The target is a DUF3077 domain-containing protein from Chitinophaga.

Target sequence: MKKNDIIMGDKISVHNSAIGAMGRGAVNYGPVSTSKEKYDYPIILEELQKLKNALYTAPQNDEQIIALSAVIHAEDAARNEDGPAMTTHLKKLGTWVFNLARDIGVNVVASIITQ

Starting minibinder sequence: QFEEVDYAGLSERERRRLRRRLLRELDELVEAYKRSRGNPAERREIKREGRRLFRMLIELDAN

Structure prediction before any mutation:
Amino acid sequence: MKKNDIIMGDKISVHNSAIGAMGRGAVNYGPVSTSKEKYDYPIILEELQKLKNALYTAPQNDEQIIALSAVIHAEDAARNEDGPAMTTHLKKLGTWVFNLARDIGVNVVASIITQ
Amino acid sequence: QFEEVDYAGLSERERRRLRRRLLRELDELVEAYKRSRGNPAERREIKREGRRLFRMLIELDAN
């Protein structure tokens, strides 16, 4: 009774749509990239708002227009949870903005600028 | 001079439309800034317009 039923003995079946049954043995090949990730978008949005205000009150700098544009576009990307677009915009920011971000304590954004 | 924009009186849809327009104007100023390299008078004008846009964006986001 058992040729057909052998499958039952080994329950790690493909039915583990289940609910959390994963610990048992179906680990795996891990999808290529589920292990990284995510940005904490609410915190980043809070930090980007602080950086915008600091850019407005900082001494006039020829690059302020470019920096403000990049920060606002990164803010919009973060609202859409678009990490690649957000980081693309933030990496346009140079050392001056990075130092400003560290000075006002927006450390998640500062770490993204230097990735 | 700016004529007053009553930020507190704008509806949510009006706020979003204004913000999109201000961002478009800011992007145009960034391109004008890149083109004005070596022209200090033009850059001074662009900076003045940039301060106006910054103020409007900050006021819009604060209300």

All structures and outcomes described here are computed predictions, and none has been tested experimentally.

## Trial 1: positions 30 and 47

Changing the binder's valine 30 to isoleucine and lysine 47 to asparagine is predicted to leave binding about the same. In helix 1, Ile30 rests against the target's Ile65 and Ile66, as valine does. In helix 2, a salt bridge to the target's Asp62 becomes a hydrogen bond to its backbone, which suggests that this charge pair is replaceable. The starting design remains the parent sequence, the best so far and the basis for the next trial.

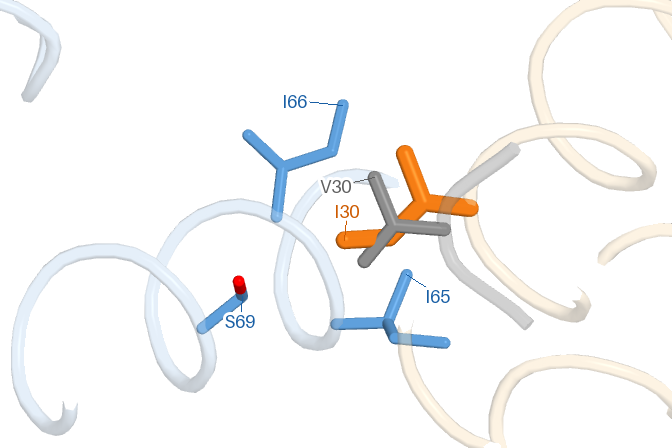
Valine 30 to isoleucine beside Ile65, Ile66 and Ser69, with the old side chain gray, the new one orange and target residues blue. Here and below, any dashes link polar atoms that lie close in one sampled model; the text goes by what most predictions agree on, which may be fewer bonds.

## Trial 2: positions 27 and 54

Aspartate 27 to leucine, together with phenylalanine 54 to leucine, is predicted to impair binding severely. In the parent sequence, Asp27 hydrogen-bonds to the target's His73, while Phe54 lies among the target's Tyr56, Ile65 and Leu68. The edited binder cannot be placed reliably, so its contacts are unknown. Leucine offers neither a polar group nor a broad aromatic face, and either loss could be responsible. Both edits are dropped.

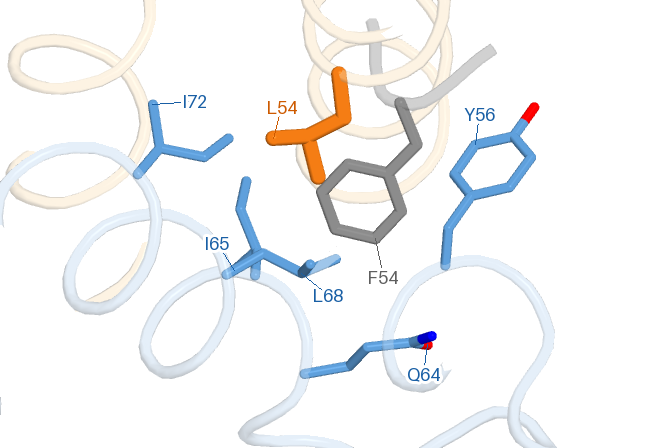
Phenylalanine 54 to leucine, with the target's Tyr56, Ile65, Leu68 and Ile72.

## Trial 3: position 27

Aspartate 27 to serine makes little difference to predicted binding. Serine's hydroxyl preserves the hydrogen bond to the target's His73, so a small polar group seems sufficient here, even without a charge. The parent sequence stays as it is.

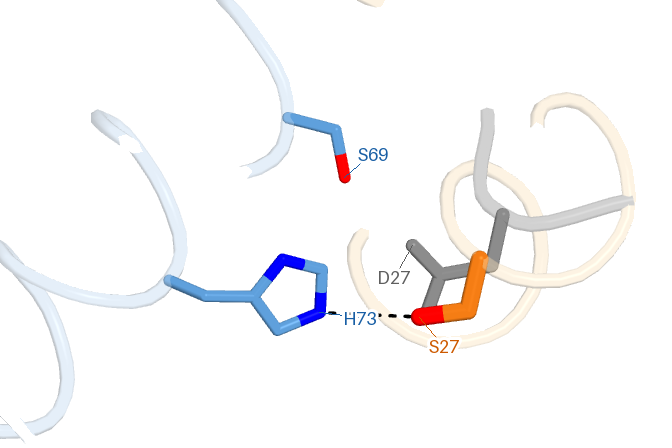
Aspartate 27 to serine, near the target's Ser69 and His73.

## Trial 4: positions 30 and 33

Two edits in helix 1, valine 30 to tryptophan and tyrosine 33 to histidine, are predicted to impair binding. Val30 touches the target's Ile65 and Ile66, whereas Trp30 reaches only Ile66. Tyr33 lies against the target's Asp62 and Ile66 and hydrogen-bonds to the Asp62 backbone, but His33 finds no lasting partner. The binder also shifts, perhaps because tryptophan is too bulky or histidine too short. Neither edit is kept.

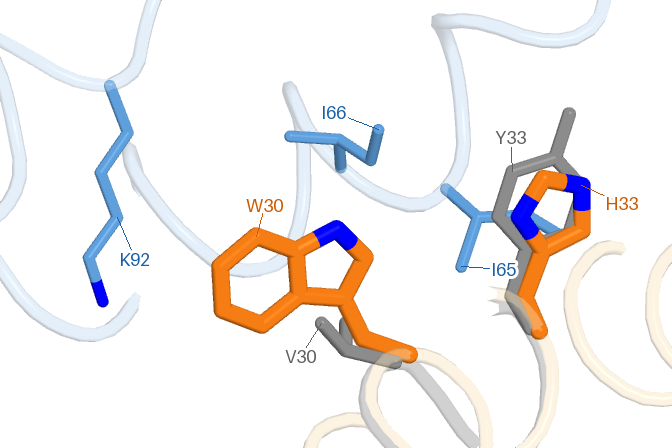
Valine 30 to tryptophan and tyrosine 33 to histidine near the target's Ile65, Ile66 and Lys92, with the old binder overlaid on the new pose.

## Trial 5: positions 46 and 55

With isoleucine 46 to valine and arginine 55 to glutamate, predicted binding holds steady. Either residue at position 46 only grazes the target's Ile65. Glu55 stays against the target's Tyr56, as arginine does, and adds a hydrogen bond to it, so the sign of the charge appears unimportant here. The edits are not adopted.

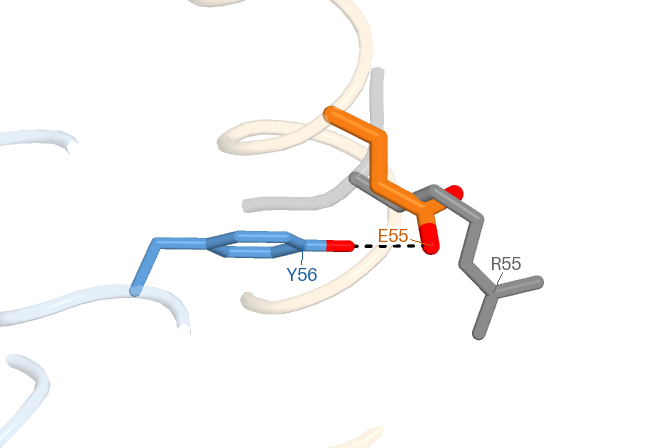
Arginine 55 to glutamate, beside the target's Tyr56.

## Trial 6: position 57

Leucine 57 to tyrosine is predicted neither to improve nor to impair binding. Leucine scarcely reaches the target's Ile72, while the larger ring meets both Ile72 and Lys52. Elsewhere, helix 1 gains some packing, but the binder's Arg19 loses its salt bridge to the target's Asp76, and its Val30 leaves the target's Ile65. Gains and losses may cancel, and the parent sequence keeps leucine.

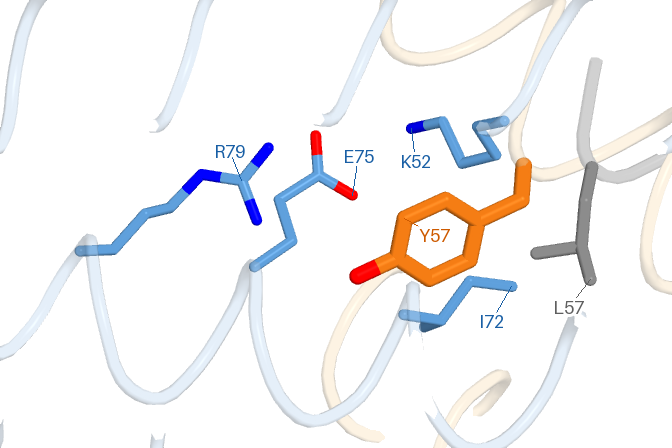
Leucine 57 to tyrosine, with the target's Lys52, Ile72, Glu75 and Arg79.

## Trial 7: positions 26 and 58

Combining leucine 26 to lysine with isoleucine 58 to valine is predicted to impair binding greatly. Leu26 sits against the target's Ile65 and Ser69, and Ile58 against its Tyr56, but no dependable arrangement emerges for their replacements. Burying lysine's charge beside a nonpolar surface is a plausible cost, although the shorter valine may also contribute. The pair is discarded.

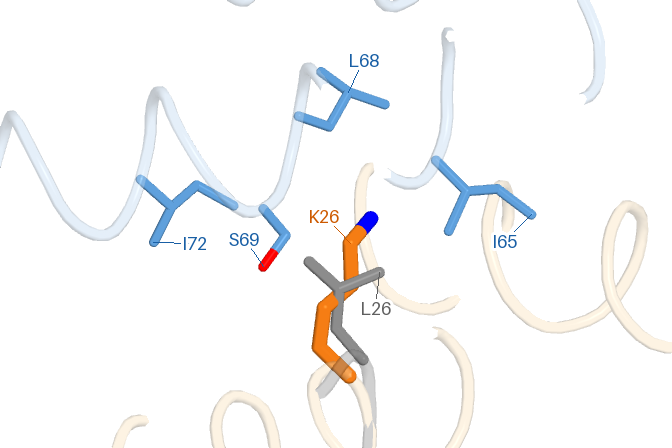
Leucine 26 to lysine, with the target's Ile65, Leu68, Ser69 and Ile72.

## Trial 8: position 61

On its own, aspartate 61 to isoleucine is predicted to impair binding. Near the end of helix 2, Asp61 forms a salt bridge with the target's Lys52, though it also lies near the like-charged Glu75. Isoleucine gives up the bridge for packing against Glu75 and a backbone hydrogen bond to the target's Arg79. The charge pair seems worth more than these replacements, and aspartate stays.

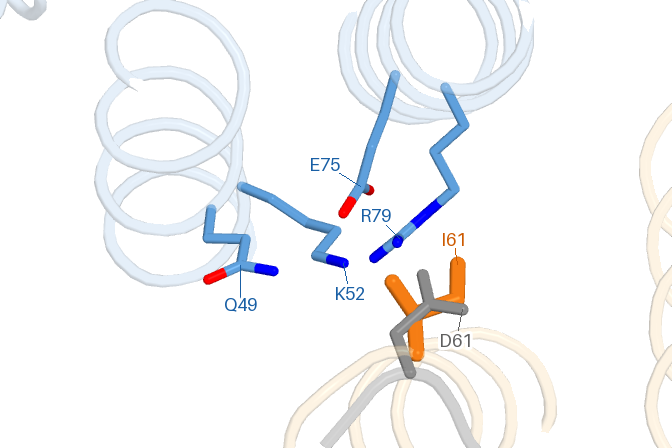
Aspartate 61 to isoleucine near the target's Lys52, Glu75 and Arg79, with the old binder overlaid on the new pose.

## Trial 9: position 51

Arginine 51 to methionine has no appreciable effect on predicted binding. Arginine only brushes the target's Tyr56 and Gln60, whereas methionine settles against Tyr56 and Leu68. A nonpolar chain suits those neighbours, yet added contact need not bring a gain. The parent sequence is unchanged.

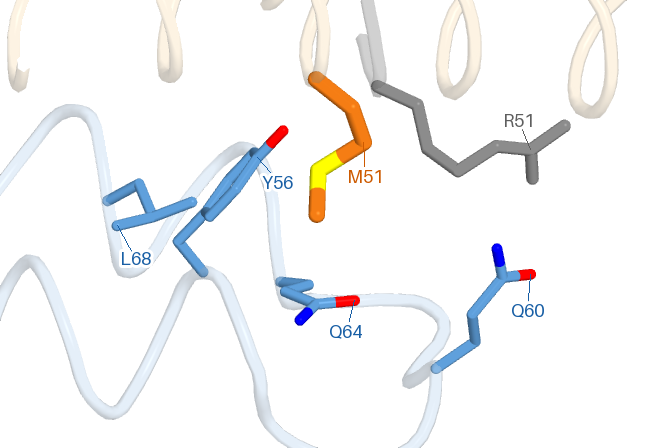
Arginine 51 to methionine, with the target's Tyr56, Gln60, Gln64 and Leu68.

## Trial 10: positions 26 and 58

Made together, leucine 26 to glutamine and isoleucine 58 to methionine are predicted to impair binding. Gln26 keeps the target's Ser69 but trades Ile65 for Ile72, while position 58 moves from the target's Tyr56 to Asn53. The binder's Arg19 also loses its salt bridge. A polar amide may fit poorly among the target's isoleucines, but this trial cannot separate the edits. Neither is carried forward.

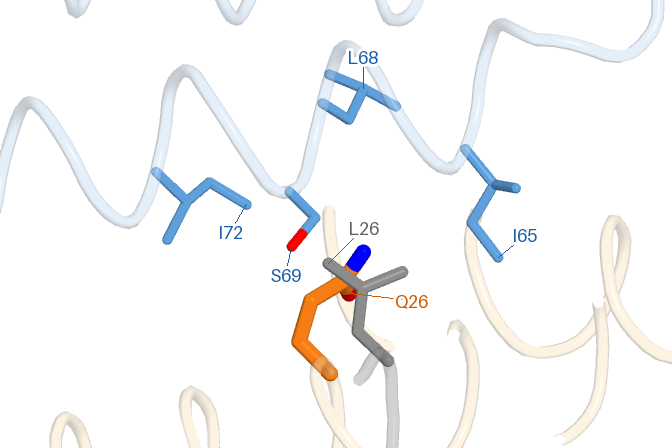
Leucine 26 to glutamine, with the target's Ile65, Leu68, Ser69 and Ile72.

## Trial 11: positions 19 and 29

This trial changes arginine 19 to glutamate and leucine 29 to isoleucine, and is predicted to impair binding. Arg19 pairs with the target's Asp76 while sitting near its Arg79. Glu19 pairs with Arg79 instead but approaches the target's Glu75, so either charge meets both attraction and repulsion on this patch. Position 29 loses its faint contact with the target's Ile65. The contacts do not single out a cause, and both edits are set aside.

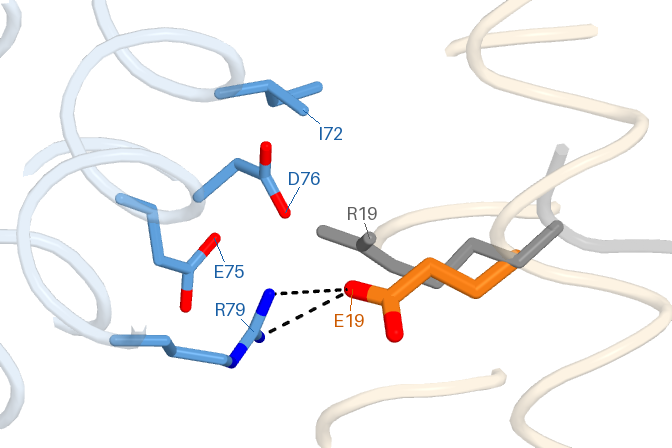
Arginine 19 to glutamate, with the target's Glu75, Asp76 and Arg79.

## Trial 12: positions 29 and 58

Leucine 29 to alanine, together with isoleucine 58 to methionine, is predicted to improve binding greatly. Ala29, like leucine, only skims the target's Ile65. Met58 keeps isoleucine's contact with the target's Tyr56 and extends to Asn53, whereas in trial 10 it reaches Asn53 alone. The binder's Leu23 and Asp27 also gain packing against the target's His73, and its Arg51 hydrogen-bonds to the Tyr56 backbone.

Flexible methionine may cover this surface better, and the small alanine may let the helices settle differently, but neither edit is tested alone. Both enter the new parent sequence.

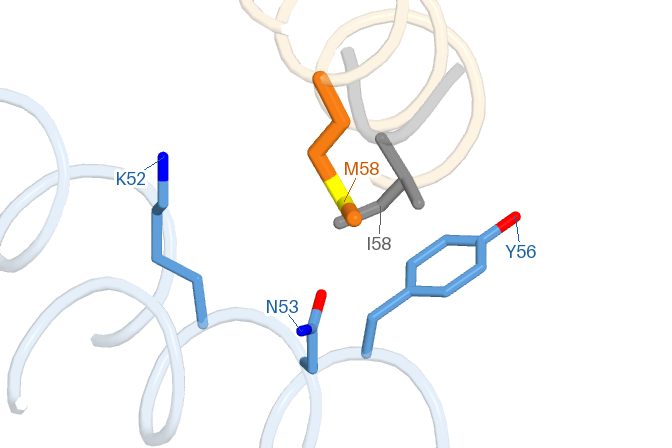
Isoleucine 58 to methionine, with the target's Lys52, Asn53 and Tyr56.

## Trial 13: positions 26 and 55

Changing leucine 26 to methionine and arginine 55 to isoleucine is predicted to impair binding sharply. Position 26 still touches the target's Ser69 and position 55 its Tyr56, so the contacts leave the result unexplained. Leucine's particular shape may matter, or the beta-branched isoleucine may suit helix 2 less well than arginine. Both edits are rejected.

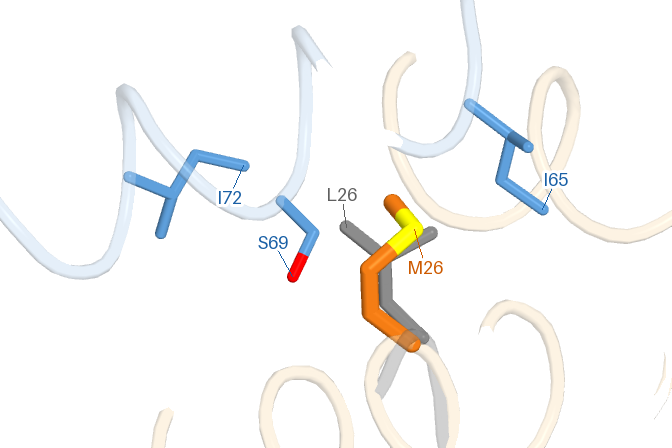
Leucine 26 to methionine near the target's Ile65, Ser69 and Ile72, with the old binder overlaid on the new pose.

## Trial 14: position 26

Leucine 26 to glutamine, now made alone, is predicted to impair binding. Both side chains touch the target's Ser69, but the binder's Leu23 loses contact with the target's His73. Position 26 seems to prefer leucine's nonpolar branch to an amide, which may also account for some of the loss in trial 10. Leucine is retained.

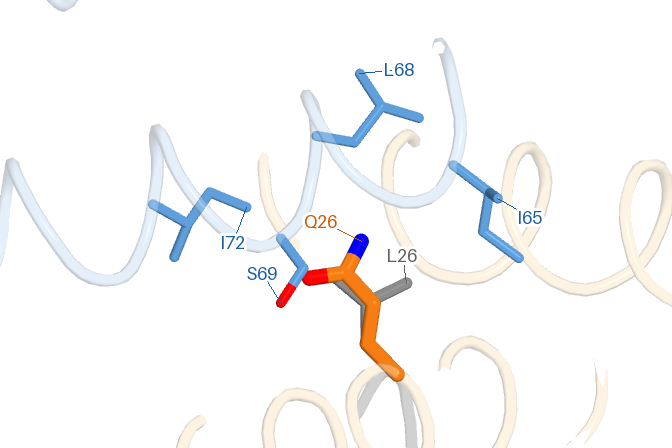
Leucine 26 to glutamine, beside the target's Ile65, Leu68, Ser69 and Ile72.

## Trial 15: position 57

Repeated in the current parent sequence, leucine 57 to tyrosine is predicted to impair binding severely. Leu57 now rests on the target's Ile72, and tyrosine keeps that contact while adding a hydrogen bond to Glu75. The binder's Arg19 loses its salt bridge to the target's Asp76, but that also happens in trial 6 without a net cost. Perhaps the interface now has less room for a ring. An edit tolerated in one sequence can be costly in another, and this one is dropped.

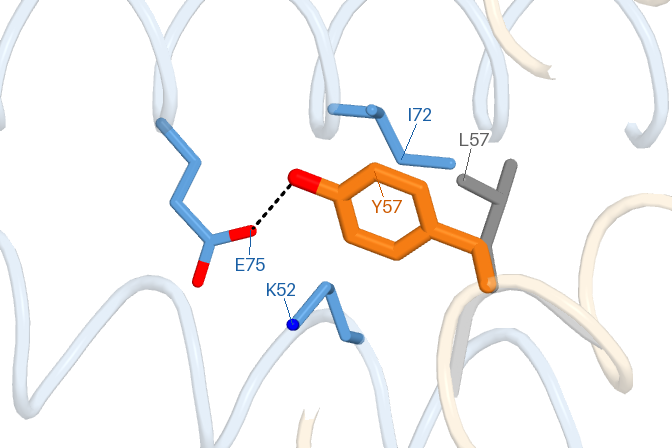
Leucine 57 to tyrosine near the target's Lys52, Ile72 and Glu75, with the old binder overlaid on the new pose.

## Trial 16: position 50

Glycine 50 to leucine is predicted to improve binding. Glycine hardly reaches the target's Ile65, while leucine packs against it, probably filling a gap and perhaps steadying helix 2. The binder shifts, and its Arg43 gains a salt bridge to the target's Asp62. In helix 1, Arg19 trades its bridge to the target's Asp76 for packing against Arg79, Leu23 moves from the target's Ile72 to Asp76, and Asp27 loses a hydrogen bond to the target's Ser69. The benefit may reflect this whole rearrangement, and the edit is kept.

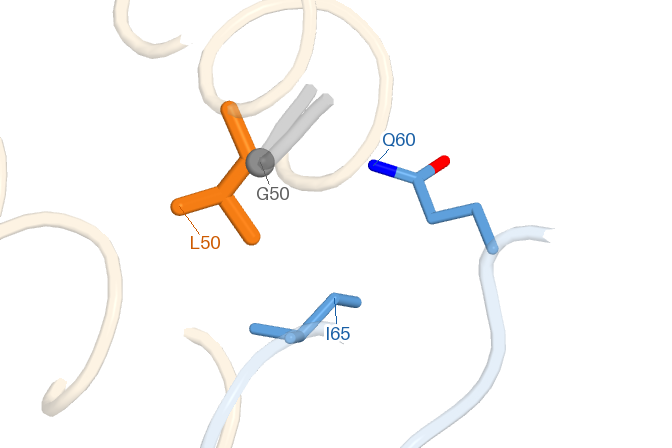
Glycine 50 to leucine, with the target's Gln60 and Ile65.

## What the predictions favor

The best design carries leucine 29 to alanine, glycine 50 to leucine and isoleucine 58 to methionine. It is predicted to bind far better than the starting design, and its interface is modelled with confidence.

Final sequence: QFEEVDYAGLSERERRRLRRRLLRELDEAVEAYKRSRGNPAERREIKRELRRLFRMLMELDAN

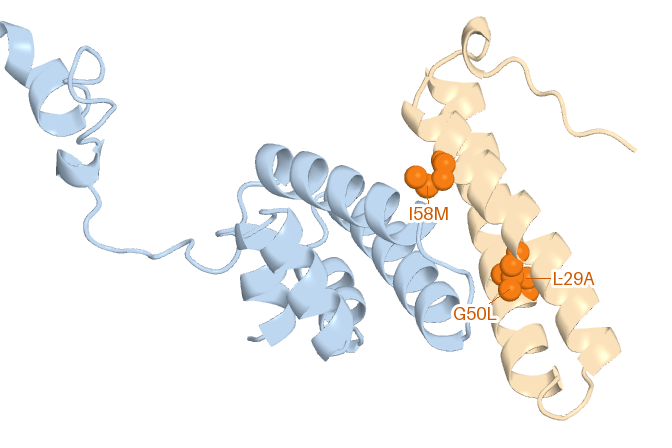
The whole final complex, with the target pale blue, the binder pale orange and side chains that differ from the start as orange spheres.

The predictions favor a nonpolar core laid over the target's Tyr56, Ile65, Leu68 and Ile72. The binder's aromatic Phe54 spans this patch, flanked by leucines at 26, 50 and 57. Met58, which arrives together with the small Ala29, extends the cover to the target's Lys52 and Asn53.

Around that core, they favor matched polar groups. The binder's Tyr33 and Arg43 engage the target's Asp62, a small hydrogen-bonding residue at 27 meets its His73, and an acidic residue at 61 pairs with its Lys52 and Arg79. Binder positions 47 and 51 appear more tolerant, at least in the starting design.

The single edits to avoid are glutamine at 26, isoleucine at 61 and, once Ala29 and Met58 are present, tyrosine at 57. Paired edits also argue, less directly, against a bulky ring at 30, a reversed charge at 19, and smaller replacements for Tyr33 or Phe54. Above all, the predictions favor keeping Leu26, since every variant that replaces it is expected to bind less well.